# Mutating a minibinder against an Actinomycetes regulator

The target is a predicted transcriptional regulator from Actinomycetes, or possibly one domain of it: MPRLGPLEAAIMDVLWSSDGPLTVREVIDRMHGRRALAYTTVMTVLTNLYRKDMVEREPAGRAYRYRPSVSREEAAAASLREVLDASSDPRSVLMHFAETASDEESTILRDGLARRSQQP

The starting binder is an 88-residue helical miniprotein: SGPYYQPFLHFLDEQGEDEGLREFVRFVRKVIKKEPKYAKVGKELIRMAQSPNLSEKQLRKLGERAMAFLLELNDDPDFSFEDVFADD

This is the structural model for those sequences.
């Protein structure tokens, strides 16, 4: 289950906004408004994200550097799946979303469904 | 398997071993104050972290146990790291 808690989401946002992989210290330094977080807290969350395949890590001297293994868009799509899976009436949720979709969104949805139907 | 203890050892390297172990002990004490269900595991971790003259093998064992504890806390829906740091 790749659902992100608030702290996980904040750390992923730092990583997605970065040009390259970050150490725990570098993530802490970039956590505006959360700079009081202990090193062990950020370390633990990054380790859990690694266990979930949400981040990759590589040795960098005496530390690891972390980077996302999924795009921001892939994570967002997983969150939408969570909403549907948790709904008591996913058919109505999908219908309402489709009925309120913009012309651009409708075109994107049609293209996506066409690509899916071409896959086994 | 593999490098579960490595992030903990990196933490100790970053802080200095003695200071890192003291910081970890302070954190664990705050956790068991907030969540008494972790008192038994937390007290064992404190005892291990406060052992004199920890060997490399003992540090790896501590790191494995520490990371397992921290990850269990992260997976606990009733626990929040932010709540622990709100207390002074």
């Amino acid at each position: 289950m790749p659902r992100l808690g608030p702290l996980e989401a904040a750390i992923m946002d730092v990583l997605w906004s970065s040009d390259g992989p970050l150490t725990v210290r570098e993530v802490i330094d970039r956590m505006h408004g959360r700079r009081a977080l202990a090193y062990t807290t950020v370390m633990t969350v990054l380790t859990n994200l690694y266990r979930k395949d949400m981040v990759e890590r590589e040795p960098a001297g005496r530390a690891y550097r972390y980077r996302p293994s999924v795009s921001r868009e892939e994570a967002a799509a997983a969150s939408l799946r969570e909403v549907l899976d948790a709904s008591s009436d996913p058919r109505s949720v999908l219908m309402h979303f489709a009925e309120t979709a913009s012309d651009e969104e409708s075109t994107i949805l049609r293209d996506g469904l066409a690509r899916r139907s071409q896959q086994p | 398997s593999g490098p579960y203890y490595q992030p903990f050892l990196h933490f100790l390297d970053e802080q200095g071993e003695d200071e890192g172990l003291r910081e970890f002990v302070r954190f664990v004490r705050k956790v068991i104050k907030k969540e008494p269900k972790y008192a038994k595991v937390g007290k064992e971790l404190i005892r291990m972290a406060q052992s004199p003259n920890l060997s490399e093998k003992q540090l790896r064992k501590l790191g494995e146990r520490a990371m397992a504890f921290l990850l269990e806390l992260n997976d606990d829906p009733d626990f929040s790291f932010e709540d622990v740091f709100a207390d002074d």

The site centres on a helical stretch of the target carrying Tyr39, Thr40, Thr41, Met43, Thr44 and Thr47. A strand contributes Ala63 and Tyr64, and several arginines supply positive charge. The binder meets this surface with helices 1, 4 and 5.

All structures here are computer models, and all binding effects are predicted from them, not measured. Each candidate is built on, and compared with, the incumbent, the best design so far.

## Glu14Lys/Phe81Trp/Glu82Asp

Per the model, Glu14Lys/Phe81Trp/Glu82Asp probably impairs recognition of the target severely. In the incumbent, Glu14 and Glu82 form salt bridges with target Arg25 and Arg34, while Phe81 rests against target Thr41 and Thr44. The candidate cannot be placed reliably. Repulsion between the new lysine and target Arg25 is plausible, but no mutation can be blamed alone.

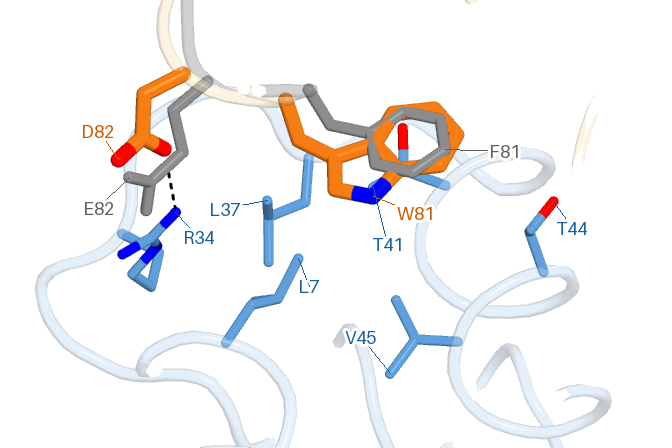
Phe81Trp and Glu82Asp near target Arg34, Thr41 and Thr44, with old side chains gray, new ones orange and target residues blue. In every panel, a dashed line is a polar contact in that particular model; a bond that most other predictions lack is treated as absent in the text.

## Phe11Ile/Glu14Gln/Asp75Ile

Adding Phe11Ile/Glu14Gln/Asp75Ile to the binder should make binding much weaker. These mutations remove an aromatic ring lying against target Tyr39 and Thr40, along with the charges that pair with target Arg25 and Arg51. No dependable complex emerges, and any of these losses could contribute.

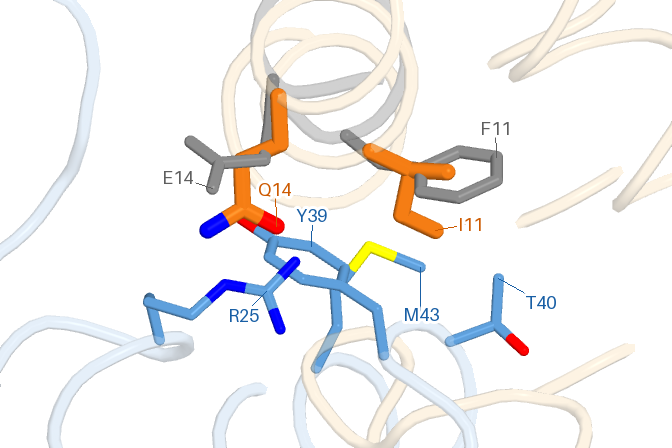
Phe11Ile and Glu14Gln laid onto the incumbent's pose, near target Arg25, Tyr39 and Thr40.

## Phe81Ile

Predicted affinity following Phe81Ile turns out about unchanged. In helix 5, isoleucine keeps the packing against target Thr41 and Thr44 and adds a backbone hydrogen bond to Thr41. An aromatic ring seems unnecessary here, but without a clear gain the incumbent stays.

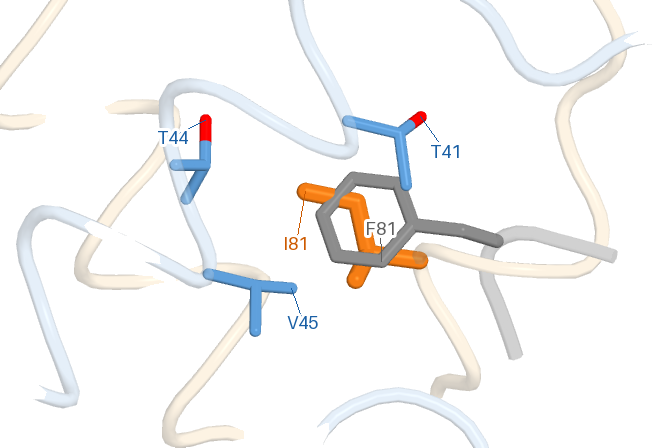
Phe81Ile beside target Thr41, Thr44 and Val45.

## His10Leu

In this binder, His10Leu is predicted to reduce binding. From helix 1, leucine touches target Arg62, Ala63 and Tyr64 just as histidine does, and binder Glu14 gains a hydrogen bond to target Tyr39. The contacts do not explain the loss.

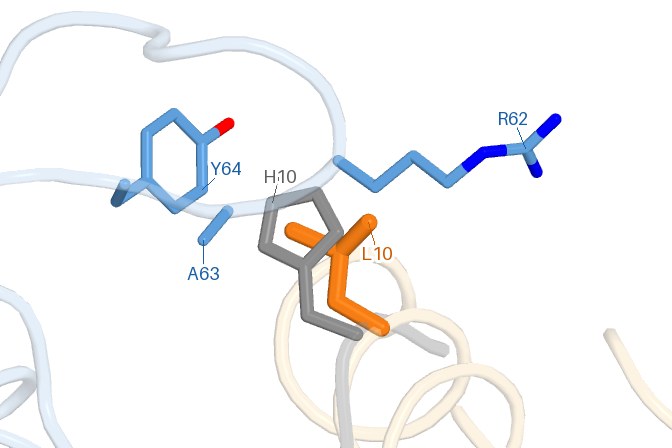
His10Leu beside target Arg62, Ala63 and Tyr64.

## Leu71Glu

Per the model, Leu71Glu probably impairs recognition greatly. The leucine in helix 4 lies against target Thr47, Asn48 and Arg51, whereas the candidate finds no convincing placement. Despite the nearby arginine, the cost of burying a charge likely outweighs any attraction.

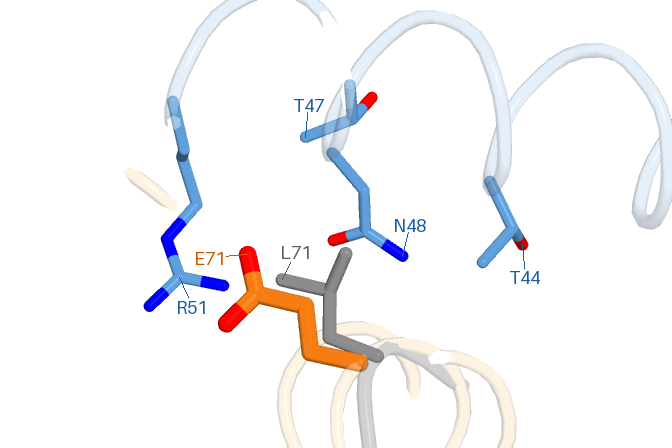
Leu71Glu among target Thr47, Asn48 and Arg51.

## Glu23Leu/Asn74Ile/Phe81Trp

Adding Glu23Leu/Asn74Ile/Phe81Trp is expected to make binding far weaker. Originally, binder Glu23 grazes target Ala38 and Tyr39, and binder Asn74 meets target Asn48. The candidate's placement is uncertain. Tryptophan may crowd target Thr41 and Thr44, but its effect is not isolated.

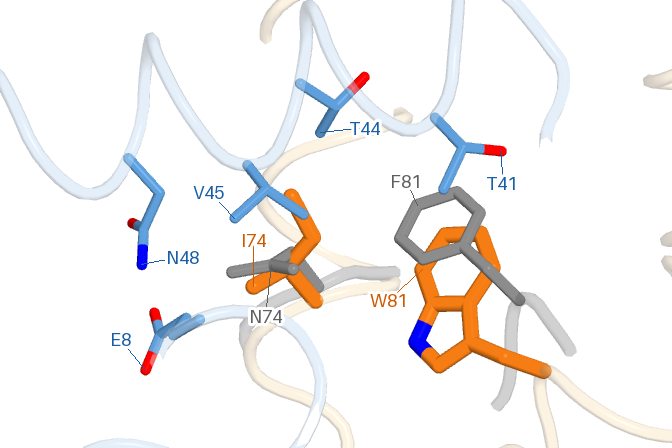
Asn74Ile and Phe81Trp laid onto the incumbent's pose, near target Thr41, Thr44 and Asn48.

## Phe81Gln

Computed affinity following Phe81Gln turns out lower. Glutamine only brushes target Thr41 and loses Thr44. Since isoleucine is tolerated, this position appears to need a nonpolar side chain, which suits the methyl groups of the threonines.

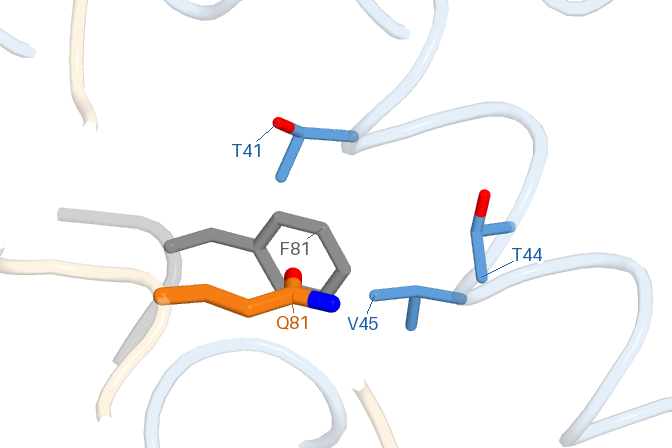
Phe81Gln beside target Thr41, Thr44 and Val45.

## Tyr4Asp/Gln6Leu/Gln15Glu

In this binder, Tyr4Asp/Gln6Leu/Gln15Glu boosts predicted binding. Loop position 4 trades a glancing contact with target Arg51 for a salt bridge to target Arg57. In helix 1, Glu15 turns a marginal contact with target Arg25 into a salt bridge, and Leu6 keeps the packing against target Tyr64. Binder Ser1 and Gly2 also gain backbone hydrogen bonds to target Tyr50 and Arg57.

Matching acids to arginines plausibly helps, although the credit belongs to the set. This candidate becomes the incumbent.

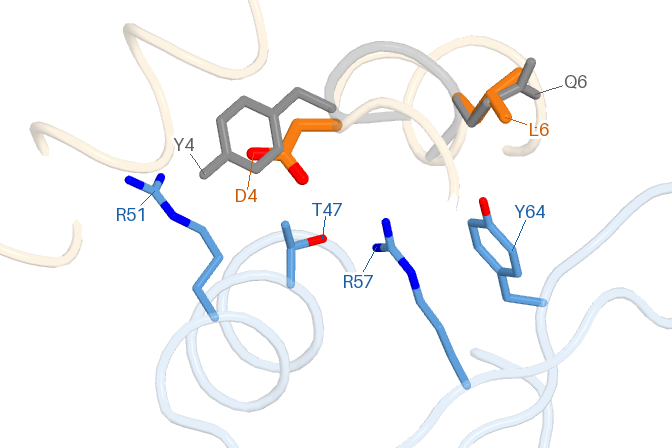
Tyr4Asp and Gln6Leu near target Arg51, Arg57 and Tyr64.

## Arg60Lys

Per the model, Arg60Lys probably enhances recognition of the target. Both side chains are positive, and neither makes a lasting target contact from this helix 4 position, so the contacts leave the gain unexplained. Lys60 is carried forward.

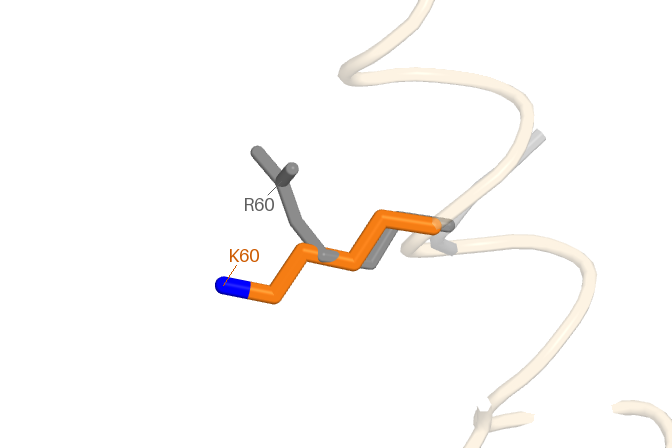
Arg60Lys, with no target residue close enough to draw.

## Phe8Tyr

Adding Phe8Tyr should make modelled binding much weaker. The phenylalanine in helix 1 only skims target Met43, yet with an added hydroxyl no reliable complex forms. Perhaps the polar group disturbs the binder's own packing, though the contacts cannot show this.

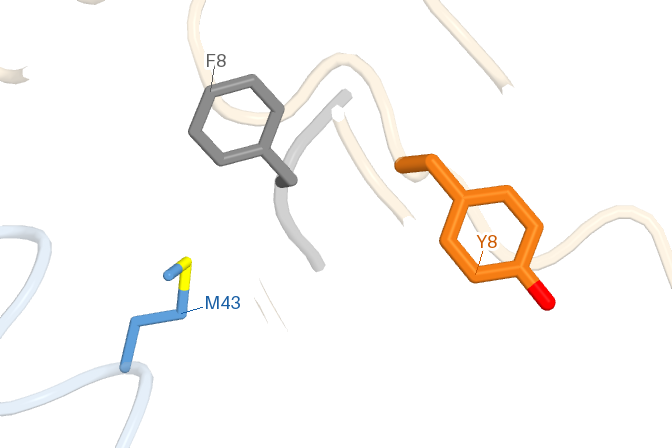
Phe8Tyr laid onto the incumbent's pose, beside target Met43.

## Glu82Asp

Predicted affinity following Glu82Asp turns out lower. The salt bridge from helix 5 to target Arg34 disappears, although binder Ser1 gains a backbone hydrogen bond to target Tyr64. Aspartate has the same charge but is one methylene shorter, so reach seems to matter.

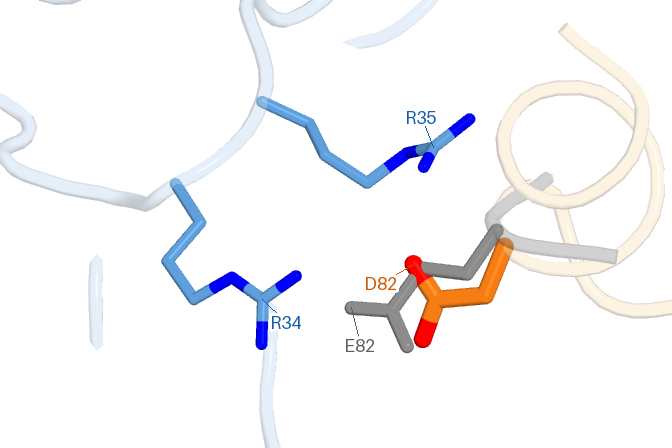
Glu82Asp near target Arg34 and Arg35.

## Leu70Pro

In this binder, Leu70Pro sharply reduces computed binding. Proline still touches target Thr44, but other contacts shift. Binder Asp13 and Leu71 lose packing against target Arg62 and Thr47, while binder Phe11 and Met67 gain contacts with target Met43 and Arg51. Proline lacks a backbone amide hydrogen and likely distorts helix 4.

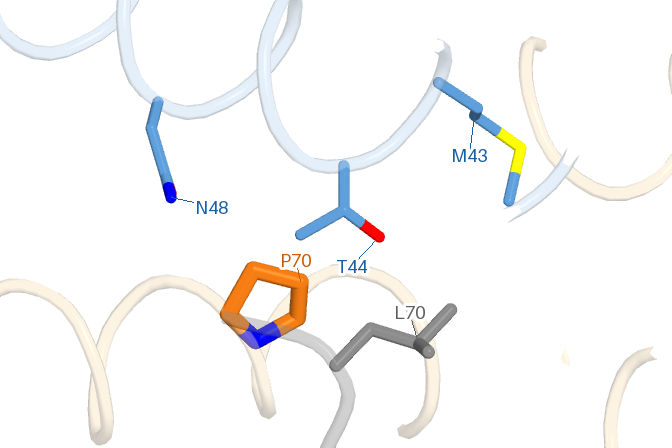
Leu70Pro beside target Met43, Thr44 and Asn48.

## His10Phe

Per the model, His10Phe probably impairs recognition severely. Phenylalanine leaves target Arg62, Ala63 and Tyr64 and lies against target Met43 instead. Together with the leucine result, this suggests that hydrophobic bulk cannot replace histidine's shape and polarity.

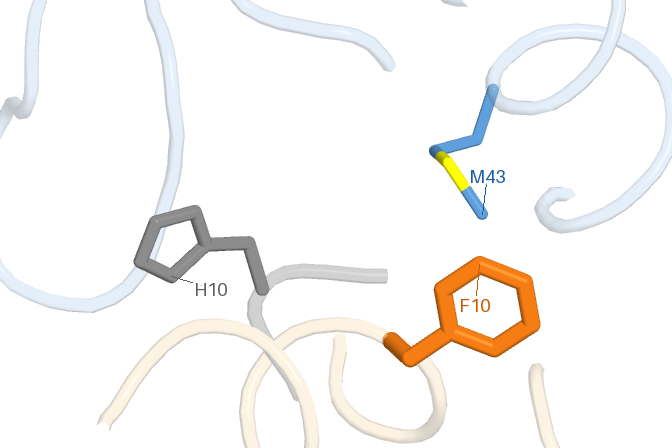
His10Phe near target Met43, with the old binder laid onto the new pose.

## Asp4Glu/His10Glu/Ile46Arg

Adding Asp4Glu/His10Glu/Ile46Arg is expected to make binding far weaker. Binder Glu10 hydrogen-bonds to target Tyr39 and still meets Ala63, but gives up Arg62 and Tyr64. Binder Glu4 just reaches target Arg57, which Asp4 does not hold steadily in this incumbent's model. Position 46, in helix 3, has no stable target contact either way. Losing histidine may be the main cost, but the mutations come together.

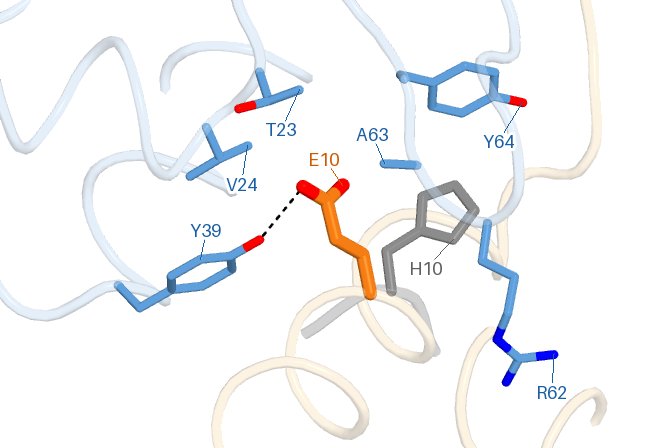
His10Glu among target Tyr39, Arg62, Ala63 and Tyr64.

## Phe27Gln

Modelled affinity following Phe27Gln turns out higher. The phenylalanine in helix 2 has no persistent target contact, whereas glutamine packs against target Thr40 and hydrogen-bonds to it. An amide suits a threonine hydroxyl, which may explain the gain. Binder Ser1 also adds a backbone hydrogen bond to target Tyr64, and binder Leu71 reaches target Thr44. Gln27 joins the incumbent.

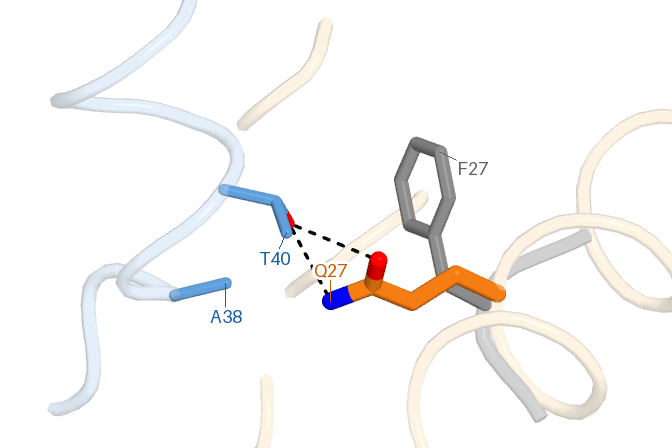
Phe27Gln beside target Ala38 and Thr40.

## Glu14Tyr

In this binder, Glu14Tyr is predicted to reduce binding greatly. Glutamate pairs with target Arg25 and rests against target Tyr39, while the candidate has no trustworthy pose. Every candidate that removes this acid fares badly, suggesting that the charge matters, though tyrosine's bulk could also interfere.

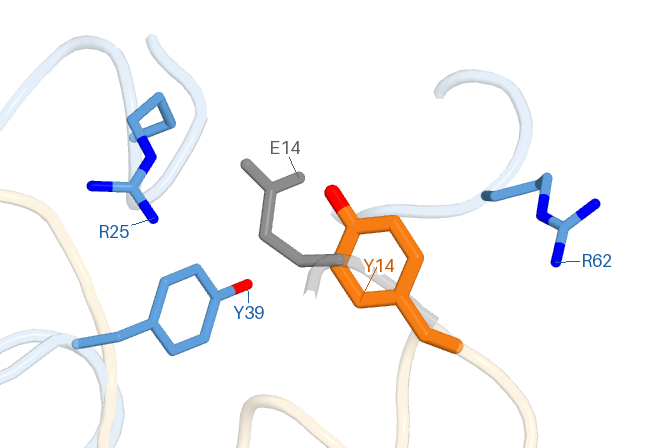
Glu14Tyr laid onto the incumbent's pose, near target Arg25, Tyr39 and Arg62.

## Leu6Met/His10Arg/Gln27Met

Per the model, Leu6Met/His10Arg/Gln27Met probably impairs recognition severely. Binder Met6 and Arg10 preserve the earlier packing, and Arg10 adds hydrogen bonds to the backbone of target Gly61 and Ala63. Binder Asp13 and Glu14 gain hydrogen bonds too. However, binder Met27 loses the bond to target Thr40, and binder Ser1 and Gly2 lose backbone bonds to target Tyr50, Tyr64 and Arg57. These losses may outweigh the gains, but no single cause is isolated.

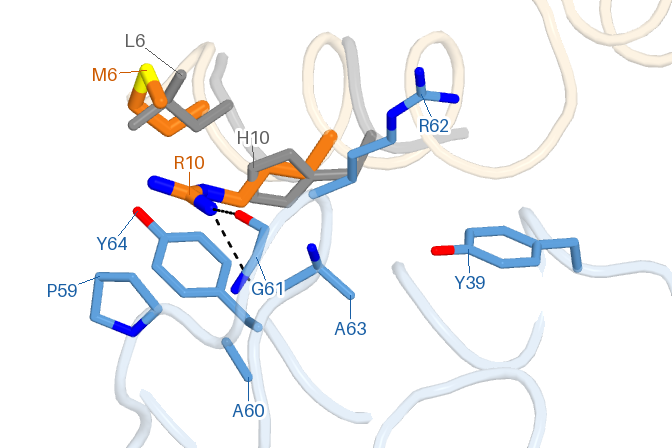
His10Arg and Leu6Met near target Gly61, Arg62, Ala63 and Tyr64.

## What this target wants from a binder

The best design carries Tyr4Asp/Gln6Leu/Gln15Glu/Phe27Gln/Arg60Lys and is predicted to bind far better than the start, with a confidently modelled interface.

Its sequence is: SGPDYLPFLHFLDEEGEDEGLREFVRQVRKVIKKEPKYAKVGKELIRMAQSPNLSEKQLKKLGERAMAFLLELNDDPDFSFEDVFADD

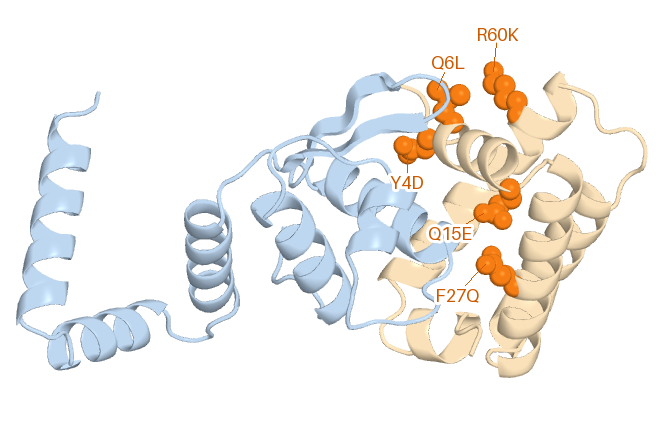
The final complex, with the target pale blue, the binder pale orange and side chains that differ from the start as orange spheres.

The predictions favor nonpolar side chains over the target's threonine-rich helical stretch, supplied by binder Pro7, Phe11, Met67, Leu70, Leu71 and Phe81, with isoleucine an acceptable alternative at 81. They prefer histidine at binder position 10, against target Arg62, Ala63 and Tyr64, and a hydrogen-bonding glutamine at 27, facing target Thr40.

Around this centre, they favor acids long enough to reach the target's arginines. Binder Glu14 and Glu15 pair with target Arg25, Asp13 with target Arg62, Glu82 with target Arg34 and, less consistently, Asp4 with target Arg57. The binder's N-terminal backbone adds hydrogen bonds, and its Lys60 is preferred for no visible reason.

The predictions argue against replacing binder His10 or Glu14, shortening Glu82, putting polar or charged groups at 71 or 81, adding a hydroxyl to Phe8, or placing proline at 70 in helix 4.